The target was a type II toxin-antitoxin system PemK/MazF family toxin from Actinomycetes.

Target sequence: MPARGDVAWASMDPTVGREQAKHRQWLVLSEPALHRARGLIIAVPLTHTDRGWSTRVNLTPSGTSPTVAMCEQVKSMSLTRITRVDPAPYPVQLVNQVHEILTLLTGGR

Starting antibody Fv, numbered sequentially along each chain: VH: QITLKESGPTLVKPTQTLTLTCTFSGFSLSTRGMGVSWIRQPPGKALEWLALIHSLGQKFNNPSLKSRLTVTKDTSKNQVVLTMTNMDPVDTATYYCARTERYIPFDYWGQGTLVTVSS VL: DIQMTQSPSSLSTSVGDRVTITCRASQGVSNELAWYQQKPGKAPKLLIYEASTLQSGVASRFSGSGSGTDFTFTISSLQPEDVATYFCQQYYSTHLTFGQGTKLEIK

Co-folded model of the target and the binder:
């Protein structure tokens, strides 16, 4: 069962435009209670191309290739789309940075 | 039983580089959600967080000290190493290492080591 | 930076009294707030995390409450062994910060 801060591999079918359709990593933002009750996660996709956009959060581990959360592409998805979970989660502080950007994107103060 | 212990020099001259090692047992940094942090406390003063290294390799440094701090880990030896450059008498403090578990902040602490910076 | 301000900075009270210490964050920290006890010459001991969750092995007379910016730590009935300095600490941001501490004494 994925938890907040876990990195899950999943695919989404294209819907409209340039939404994330490929098999890729997703940072889980939702709590396990939602996952158990509804069979869903809420997550943001990760990319290894850092373009410096203000809607993106840099998650890059020291000494590694860029890893960036694409906060504007947040989605809910079925647990059945998850193929695996990476061995180590991100620290809660980085997940909180993603939460802050999502709050701004959704009109929060 | 979870334990952490700080080791390194107790006396350092101004401008020298301090290197402290945290050796721990009863947990591993290869375990998901684990981290180790360095915290210091000048005599009679408040705690000041210095750095954190997480099992995934993420590092957080105190922004006011970030150019002076390096934190590294050796997972096979159960060690985390703090390096702090250009030491000054104001850096005299007890230095602690402490564990972070996934959702719990510093739940286990070392006993601390007093580092004195003077001529 | 998220500054943590504790009140009071020191207090002296009697065995059996209720003790209340407050901690205010300069920005919201959700429930990611911890309380520590530190006795002279010793490392801090974690008492409470997630604002109100009691750490394993900690006496039930200790409690915490609050969320966001305003947090309260309470000792329901002060015991002699509770003489210490108490710190709050936020772990919401990538710059972890502590309150300045509250020194608790018995009169």
């Amino acid at each position: 069962m994925p938890a907040r801060g876990d990195v899950a591999w999943a695919s989404m079918d294209p819907t409209v435009g340039r939404e994330q359709a490929k098999h890729r990593q997703w940072l889980v933002l939702s709590e396990p209670a939602l996952h158990r009750a509804r069979g869903l996660i809420i997550a943001v996709p990760l990319t290894h191309t850092d373009r410096g956009w203000s809607t993106r959060v840099n998650l890059t581990p020291s000494g590694t290739s860029p890893t960036v959360a694409m906060c504007e592409q947040v989605k809910s998805m079925s647990l059945t789309r998850i193929t695996r979970v990476d061995p180590a989660p991100y620290p809660v502080q980085l997940v909180n940075q993603v939460h802050e950007i999502l709050t701004l994107l959704t009109g929060g103060r | 039983q979870i334990t952490l212990k700080e080791s390194g020099p107790t006396l350092v001259k101004p401008t020298q580089t301090l290197t402290l090692t945290c050796t721990f047992s009863g947990f591993s940094l290869s375990t998901r959600g684990m981290g180790v942090s360095w915290i210091r406390q000048p005599p009679g003063k408040a705690l000041e967080w210095l750095a954190l290294i997480h099992s995934l390799g993420q590092k957080f440094n105190n922004p006011s000290l970030k150019s002076r701090l390096t934190v590294t880990k050796d997972t096979s030896k159960n060690q985390v190493v703090l390096t702090m450059t250009n030491m000054d008498p104001v850096d005299t403090a007890t230095y602690y290492c402490a564990r972070t578990e996934r959702y719990i902040p510093f739940d286990y602490w070392g006993q601390g080591t007093l580092v004195t910076v003077s001529s | 930076d998220i500054q943590m301000t504790q009140s009071p900075s020191s207090l002296s009270t009697s065995v059996g009294d209720r003790v209340t210490i407050t901690c205010r964050a300069s920005q919201g920290v959700s429930n990611e707030l911890a309380w520590y006890q530190q006795k002279p010459g010793k490392a801090p001991k974690l008492l409470i995390y997630e604002a109100s969750t009691l750490q394993s092995g900690v006496a039930s007379r200790f409690s915490g409450s609050g969320s966001g910016t305003d947090f309260t730590f309470t000792i329901s009935s002060l015991q002699p062994e509770d003489v210490a300095t108490y710190f709050c600490q936020q772990y919401y941001s990538t710059h972890l910060t502590f309150g300045q501490g509250t020194k608790l004494e018995i009169k």

Every structure and effect described here was computed rather than measured, with each outcome resting on a model's assessment of the predicted interface.

Round 1 made the edit VL S93R, and predicted affinity fell. The serine had only grazed target Q93, and with arginine there the complex could not be modelled reliably. A long, charged side chain may have been hard to accommodate, but there were no trustworthy new contacts to confirm this. The starting design remained the parent sequence.

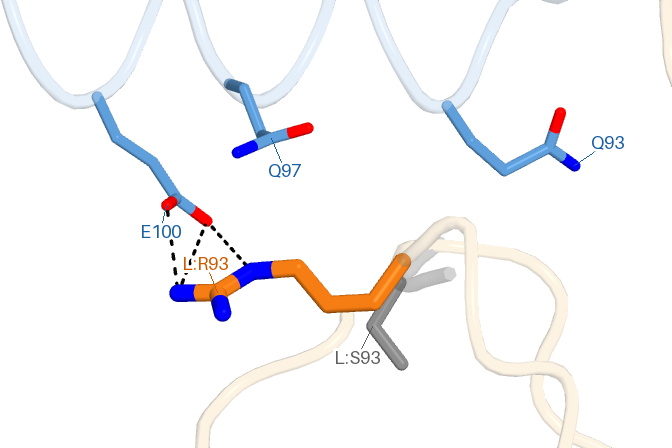
VL S93R is shown with the old side chain in gray, the new one in orange, and target Q93, Q97 and E100 in blue. Throughout, dashed lines are the polar contacts of just the one model drawn; some don't hold up in repeat predictions, and the text doesn't count them.

In round 2, VH R32Y was predicted to be tolerated, without benefit. The CDR-H1 arginine had formed a salt bridge with target D6, hydrogen-bonded to the backbone of target P87 and rested on target P89. Tyrosine gave up the polar contacts and lay against those prolines. Aromatic rings pair well with proline, which may have offset the loss. The edit was not kept.

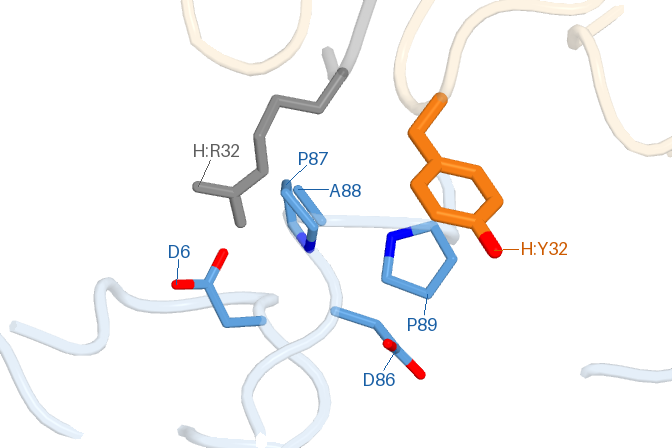
VH R32Y is shown with target D6, P87 and P89.

Round 3 combined VH S55I + VL Y92T, which gave a far poorer predicted binder and was discarded. VH S55 in CDR-H2 had scarcely reached target A88, whereas VL Y92 in CDR-L3 had lain against target N96 and E100, hydrogen-bonding to E100 and, through its backbone, to N96. No dependable binding geometry emerged. Losing the tyrosine seemed the likelier cause, although the edits were not separated.

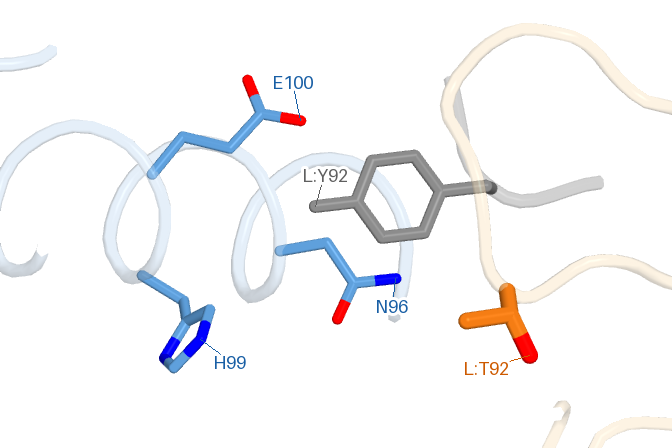
VL Y92T is shown with target N96, H99 and E100.

With VH F60L in round 4, predicted affinity held about level. The CDR-H2 phenylalanine had covered target P91, Q93 and L94, and leucine retained Q93 and L94. A smaller hydrophobic side chain apparently sufficed here, but the parent sequence stayed as it was.

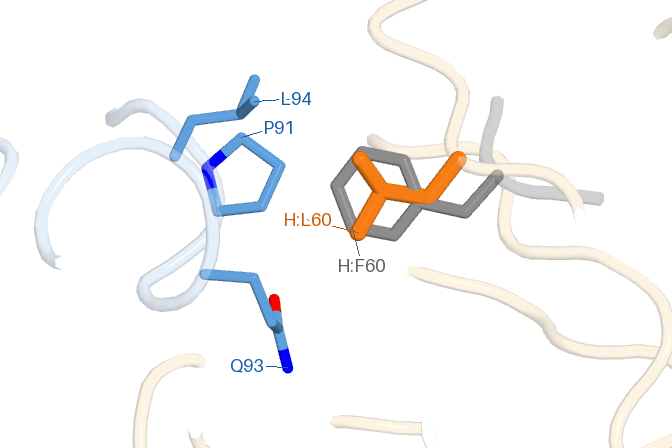
VH F60L is shown with target P91, Q93 and L94.

Round 5 tried VL L96M, which was predicted to bind about as well as the parent sequence and was not adopted. Leucine and methionine alike only brushed target Q93 from this CDR-L3 position. Exchanging one nonpolar side chain for another presumably offered little to the glutamine's amide.

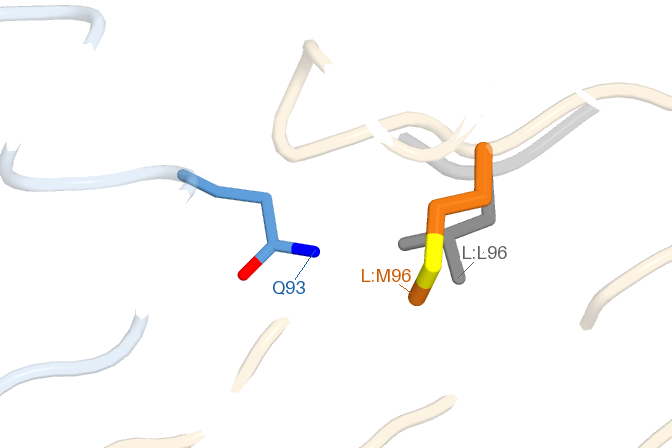
VL L96M is shown with target Q93.

VL Y92Q + VL S93T, in round 6, was predicted to be severely damaging. The tyrosine's grip on target N96 and E100 and the serine's faint contact with target Q93 gave way to a complex too uncertain to interpret. Glutamine can hydrogen-bond but lacks a broad ring, which might have mattered, though the threonine could also have contributed. Neither edit was retained.

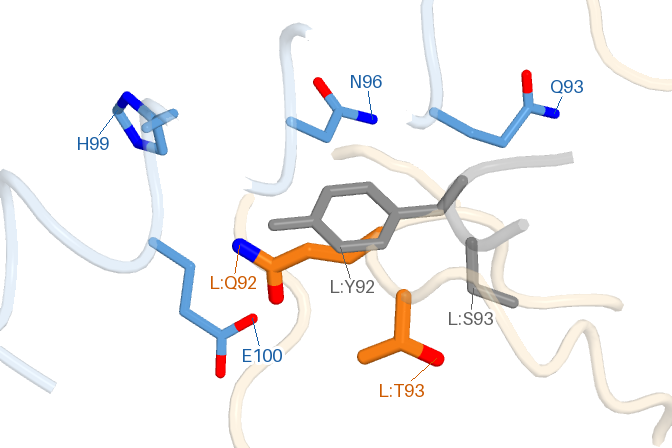
VL Y92Q + VL S93T is shown with target Q93, N96, H99 and E100.

Round 7 introduced VH R102Y, with little change in predicted affinity. The CDR-H3 arginine's salt bridge with target D6 was replaced by hydrogen bonding to the backbone of target R4 and G5, while contact with target P89 persisted. This looked like an even trade of polar interactions, and the parent sequence kept its arginine.

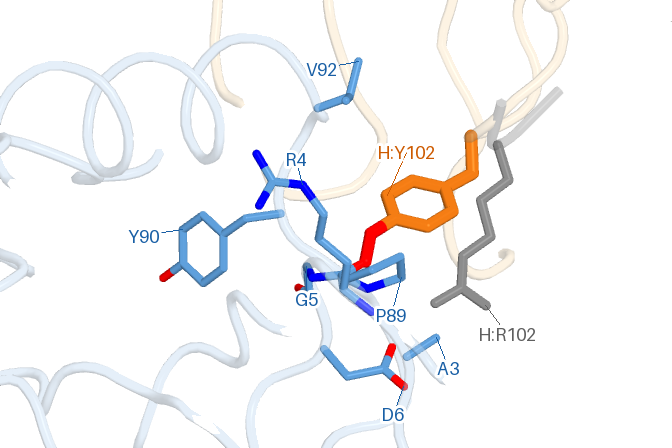
VH R102Y is shown with target R4, G5, D6 and P89.

In round 8, VL Y92W was predicted to bind worse and was dropped. Where tyrosine had sat against target N96 and E100, tryptophan could not be placed with any certainty. This single edit suggested that aromatic character was not enough, and that the target helix suited tyrosine's size, its hydroxyl or both.

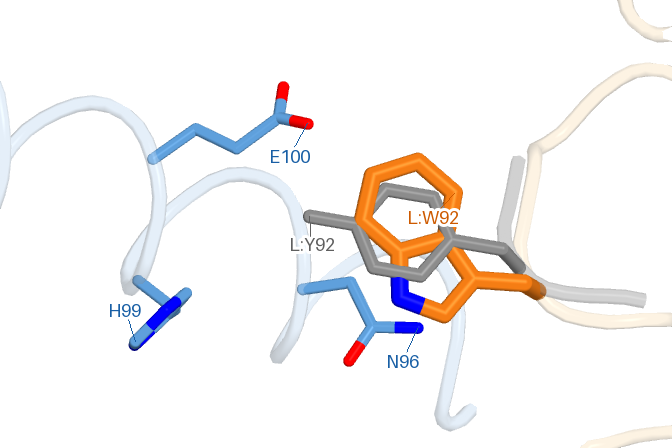
VL Y92W is shown with target N96, H99 and E100.

Round 9 made the edit VL E32Y, and predicted affinity rose. The CDR-L1 glutamate had hydrogen-bonded to target N96. Tyrosine instead bonded to target R4 and settled against target V92 and N96, and VH Y103 also gained contact with that valine. The ring probably helped by covering a partly nonpolar surface while still offering a polar tip. This design became the parent sequence.

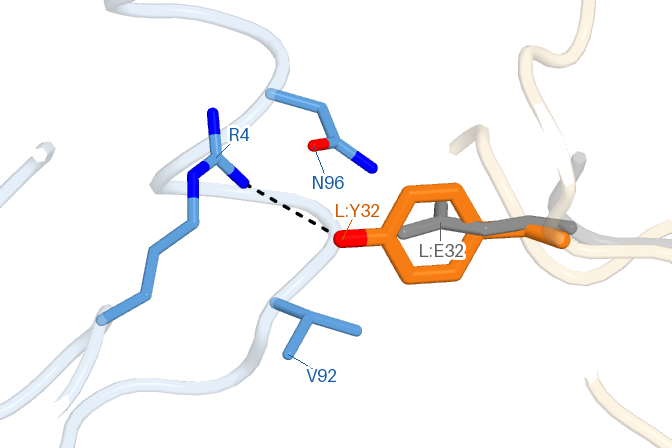
VL E32Y is shown with target R4, V92 and N96.

Round 10 brought together VH R32Y + VH R102Y + VL Y91T, and predicted affinity fell sharply. The arginines had formed salt bridges with target D6, and the backbone of VL Y91 had bonded to target Q93, but the variant yielded no credible arrangement. Each heavy-chain edit had been tolerated alone in the earlier parent sequence, so the cause might have been their combination, the loss of the VL Y91 ring, or both. The set was rejected.

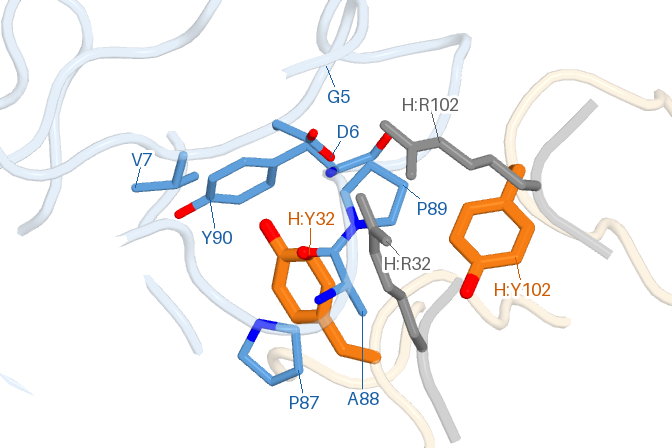
VH R32Y + VH R102Y is shown with target D6, P87, A88 and P89.

In round 11, VH H54F + VL Y32D produced a poorer predicted binder and was not carried forward. Phenylalanine met target P91 just as histidine had. Aspartate hydrogen-bonded to target N96 but surrendered the tyrosine's contacts with target R4 and V92. That resembled a reversal of round 9, although lost packing by VH Q58 and VH F60 left room for a cost in CDR-H2 as well.

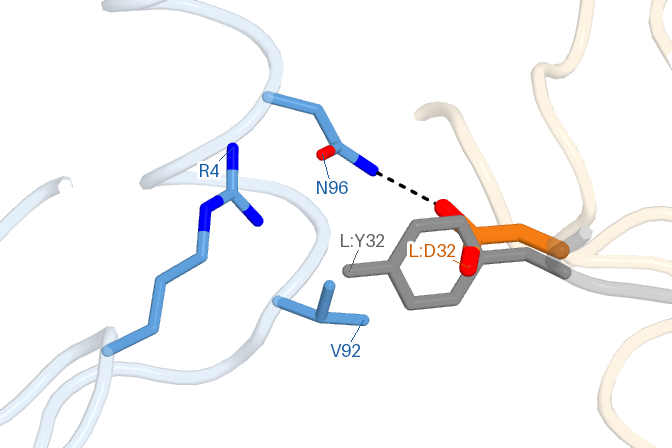
VL Y32D is shown with target R4, V92 and N96.

Round 12, VH T100S + VH R102Y + VL Y32E, was predicted to be damaging. Neither residue at VH 100 engaged the target consistently. VH Y102 lost the salt bridge to target D6 but spread along target P89 through V92. The restored VL glutamate bonded to target N96 and gave up target R4 and V92. Given round 9, that reversion was the most plausible cause, and the parent sequence stood.

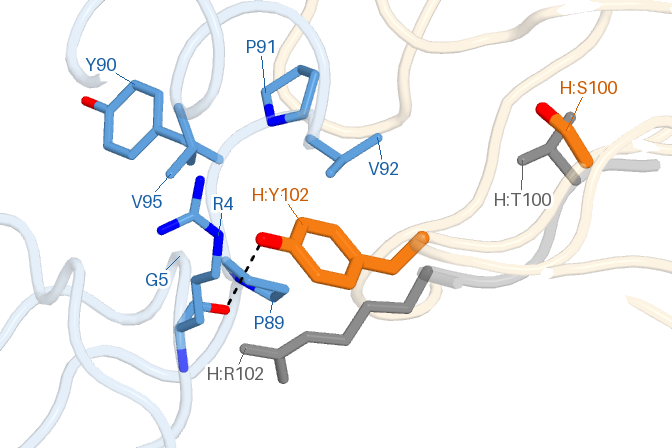
VH T100S + VH R102Y is shown with target R4, P89, Y90, P91 and V92.

VH L56G + VH R102N + VH Y103H, in round 13, left predicted affinity roughly unchanged. Glycine lost the leucine's packing against target A88 and Y90. Asparagine exchanged the arginine's contacts with target R4, D6 and P89 for a hydrogen bond to the backbone of target V92, and histidine only skimmed target R4 and V92, which the tyrosine had engaged. The contacts did not explain why these losses cost so little. The edits were not kept.

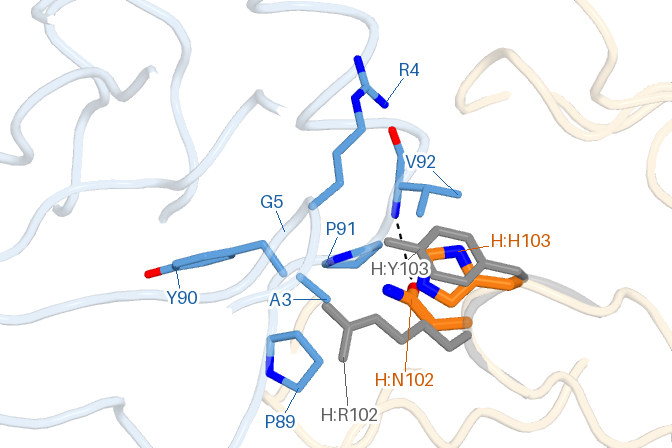
VH R102N + VH Y103H is shown with target R4, P89 and V92.

Round 14 paired VH R32T + VL N31Y and yielded a better predicted binder. Threonine abandoned the salt bridge with target D6 and made only glancing contact with target P87 through P89. In CDR-L1, where asparagine had lacked a stable partner, VL Y31 leaned on target E31 and hydrogen-bonded to it. This added foothold was a plausible source of the gain, but neither edit was tested alone. Both entered the parent sequence.

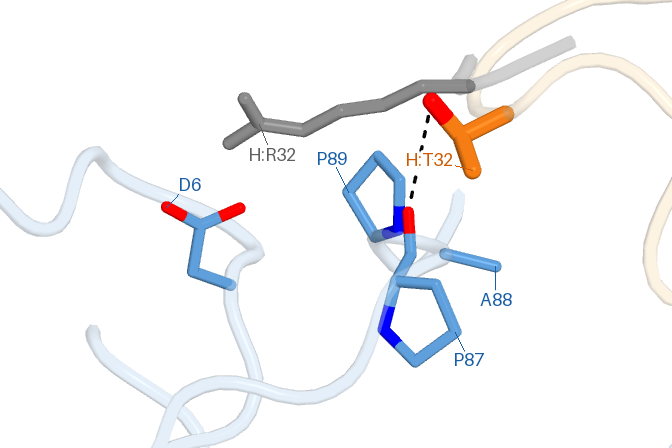
VH R32T is shown with target D6, P87, A88 and P89.

In round 15, VH T32L was predicted to be advantageous and was carried forward. Threonine had hardly reached the target loop, whereas leucine fitted against target D86 and P89. VH L56 also gained contact with target P61 and a backbone hydrogen bond to target S62, while VH R102 lost its salt bridge with target D6. Closer nonpolar packing and the accompanying CDR-H2 adjustments may have outweighed that loss.

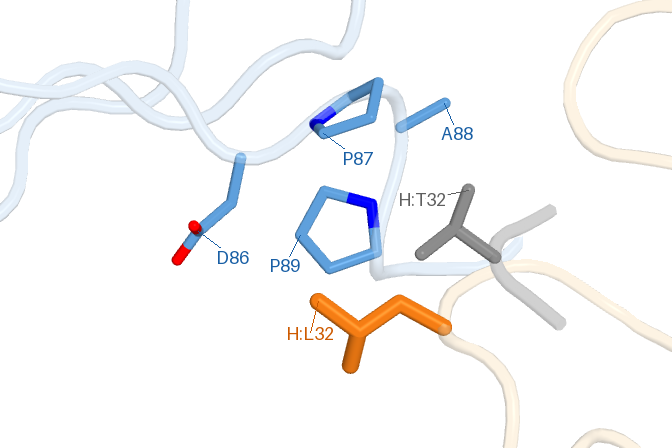
VH T32L is shown with target D86, P87, A88 and P89.

Round 16 tried VL T94Y, which was predicted to bind worse. The CDR-L3 threonine had lightly touched target Q93 and Q97, while tyrosine pressed against target Q93, L94 and Q97 and hydrogen-bonded to Q97. These richer local contacts did not account for the result. The bulky ring may have shifted the wider interface, since VH F60 lost target Q93 and VH Y103 traded target A3 and D6 for G5 and V92. Threonine stayed.

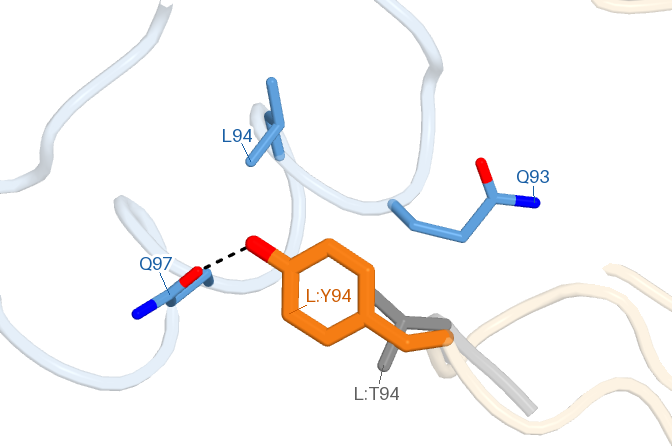
VL T94Y is shown with target Q93, L94 and Q97.

With VH L32H + VL Y31T + VL Y92F in round 17, predicted affinity fell steeply. Histidine sat loosely by the loop where leucine had met target D86 and P89, and threonine lost the hold on target E31. Phenylalanine preserved packing and the backbone bond to target N96 but, lacking a hydroxyl, lost the hydrogen bond to target E100. Separate parts of the interface were affected together, so no edit could be singled out, and none was kept.

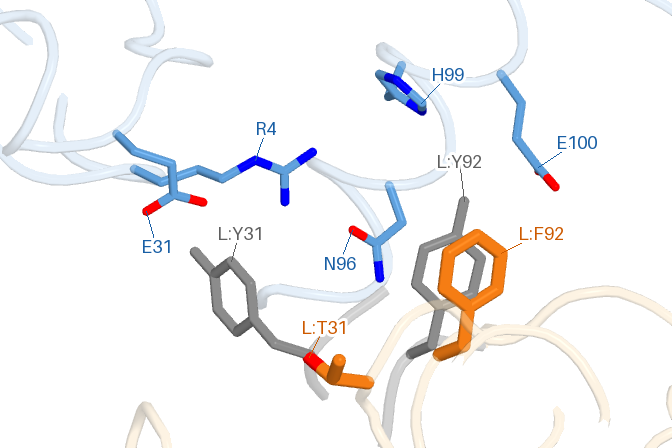
VL Y31T + VL Y92F is shown with target R4, E31, N96 and E100.

Round 18 combined VH L32V + VH F60L + VL L96N, and the design was predicted to bind better. Valine kept target P89 but not D86, and VH L60 kept target Q93 but not P91 or L94. VL N96 hydrogen-bonded to target Q93, which leucine had merely brushed, while VL Y91 lost its backbone bond to that glutamine. In CDR-H2, contact with target P61 passed from VH L56 to VH Q58 and VH K59. Pairing amide with amide was an attractive explanation, since VH F60L alone had been neutral earlier, but the asparagine's effect was not isolated. All three edits were kept.

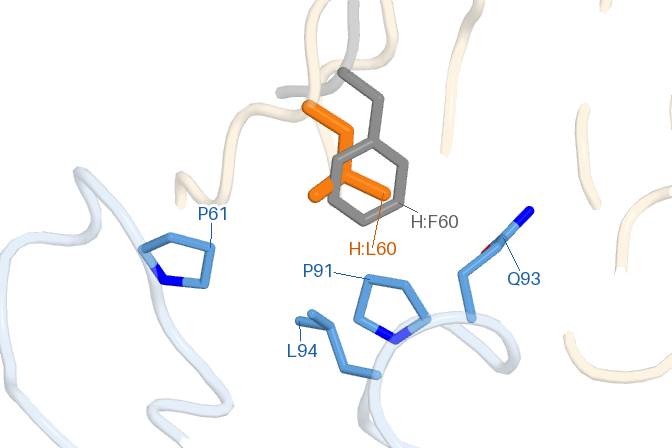
VH F60L is shown with target P61, P91, Q93 and L94.

The round 18 design was the best overall, a far better predicted binder than the start, with a confidently modelled interface. Its net changes were VH R32V + VH F60L + VL N31Y + VL E32Y + VL L96N.

Final sequence: VH: QITLKESGPTLVKPTQTLTLTCTFSGFSLSTVGMGVSWIRQPPGKALEWLALIHSLGQKLNNPSLKSRLTVTKDTSKNQVVLTMTNMDPVDTATYYCARTERYIPFDYWGQGTLVTVSS VL: DIQMTQSPSSLSTSVGDRVTITCRASQGVSYYLAWYQQKPGKAPKLLIYEASTLQSGVASRFSGSGSGTDFTFTISSLQPEDVATYFCQQYYSTHNTFGQGTKLEIK

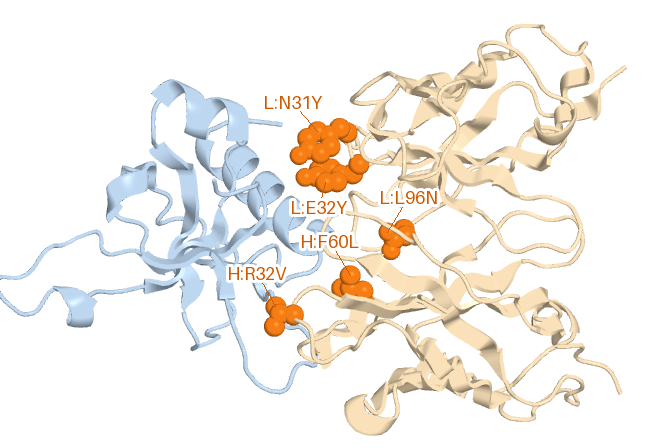
The whole final complex is shown with the target in pale blue, the binder in pale orange and the side chains that differ from the start as orange spheres.

Taken together, the predictions favored light-chain tyrosines that combined packing with hydrogen bonding. The clearest cases were VL Y92, against target N96 and E100, and VL Y32, against target R4, V92 and N96, each supported by a single edit. VL Y31 facing target E31 and a small amide at VL 96 facing target Q93 also belonged to the favored pattern, though their support came only from combined edits.

On the heavy chain, the predictions favored an aliphatic residue, leucine or valine, at VH 32 against target P89, and accepted leucine or phenylalanine at VH 60 beside target Q93. The rest of CDR-H2 covered target Y90 and P91 through VH L52, H54 and L56, and hydrogen-bonded to the backbone of the target's L59 to S62 loop through VH Q58 and K59. VH 102 appeared permissive, and salt bridges to target D6 proved dispensable in the final model, where VH Y103 supplied a hydrogen bond to that aspartate.

The predictions argued against replacing VL Y92, even with another aromatic residue, and against an acidic side chain at VL 32, arginine at VL 93 or tyrosine at VL 94. VL Y91 was also safer left in place, although its replacement was never tested alone. Along the target helix, they favored keeping the small serine and threonine at VL 93 and 94 next to the CDR-L3 tyrosines.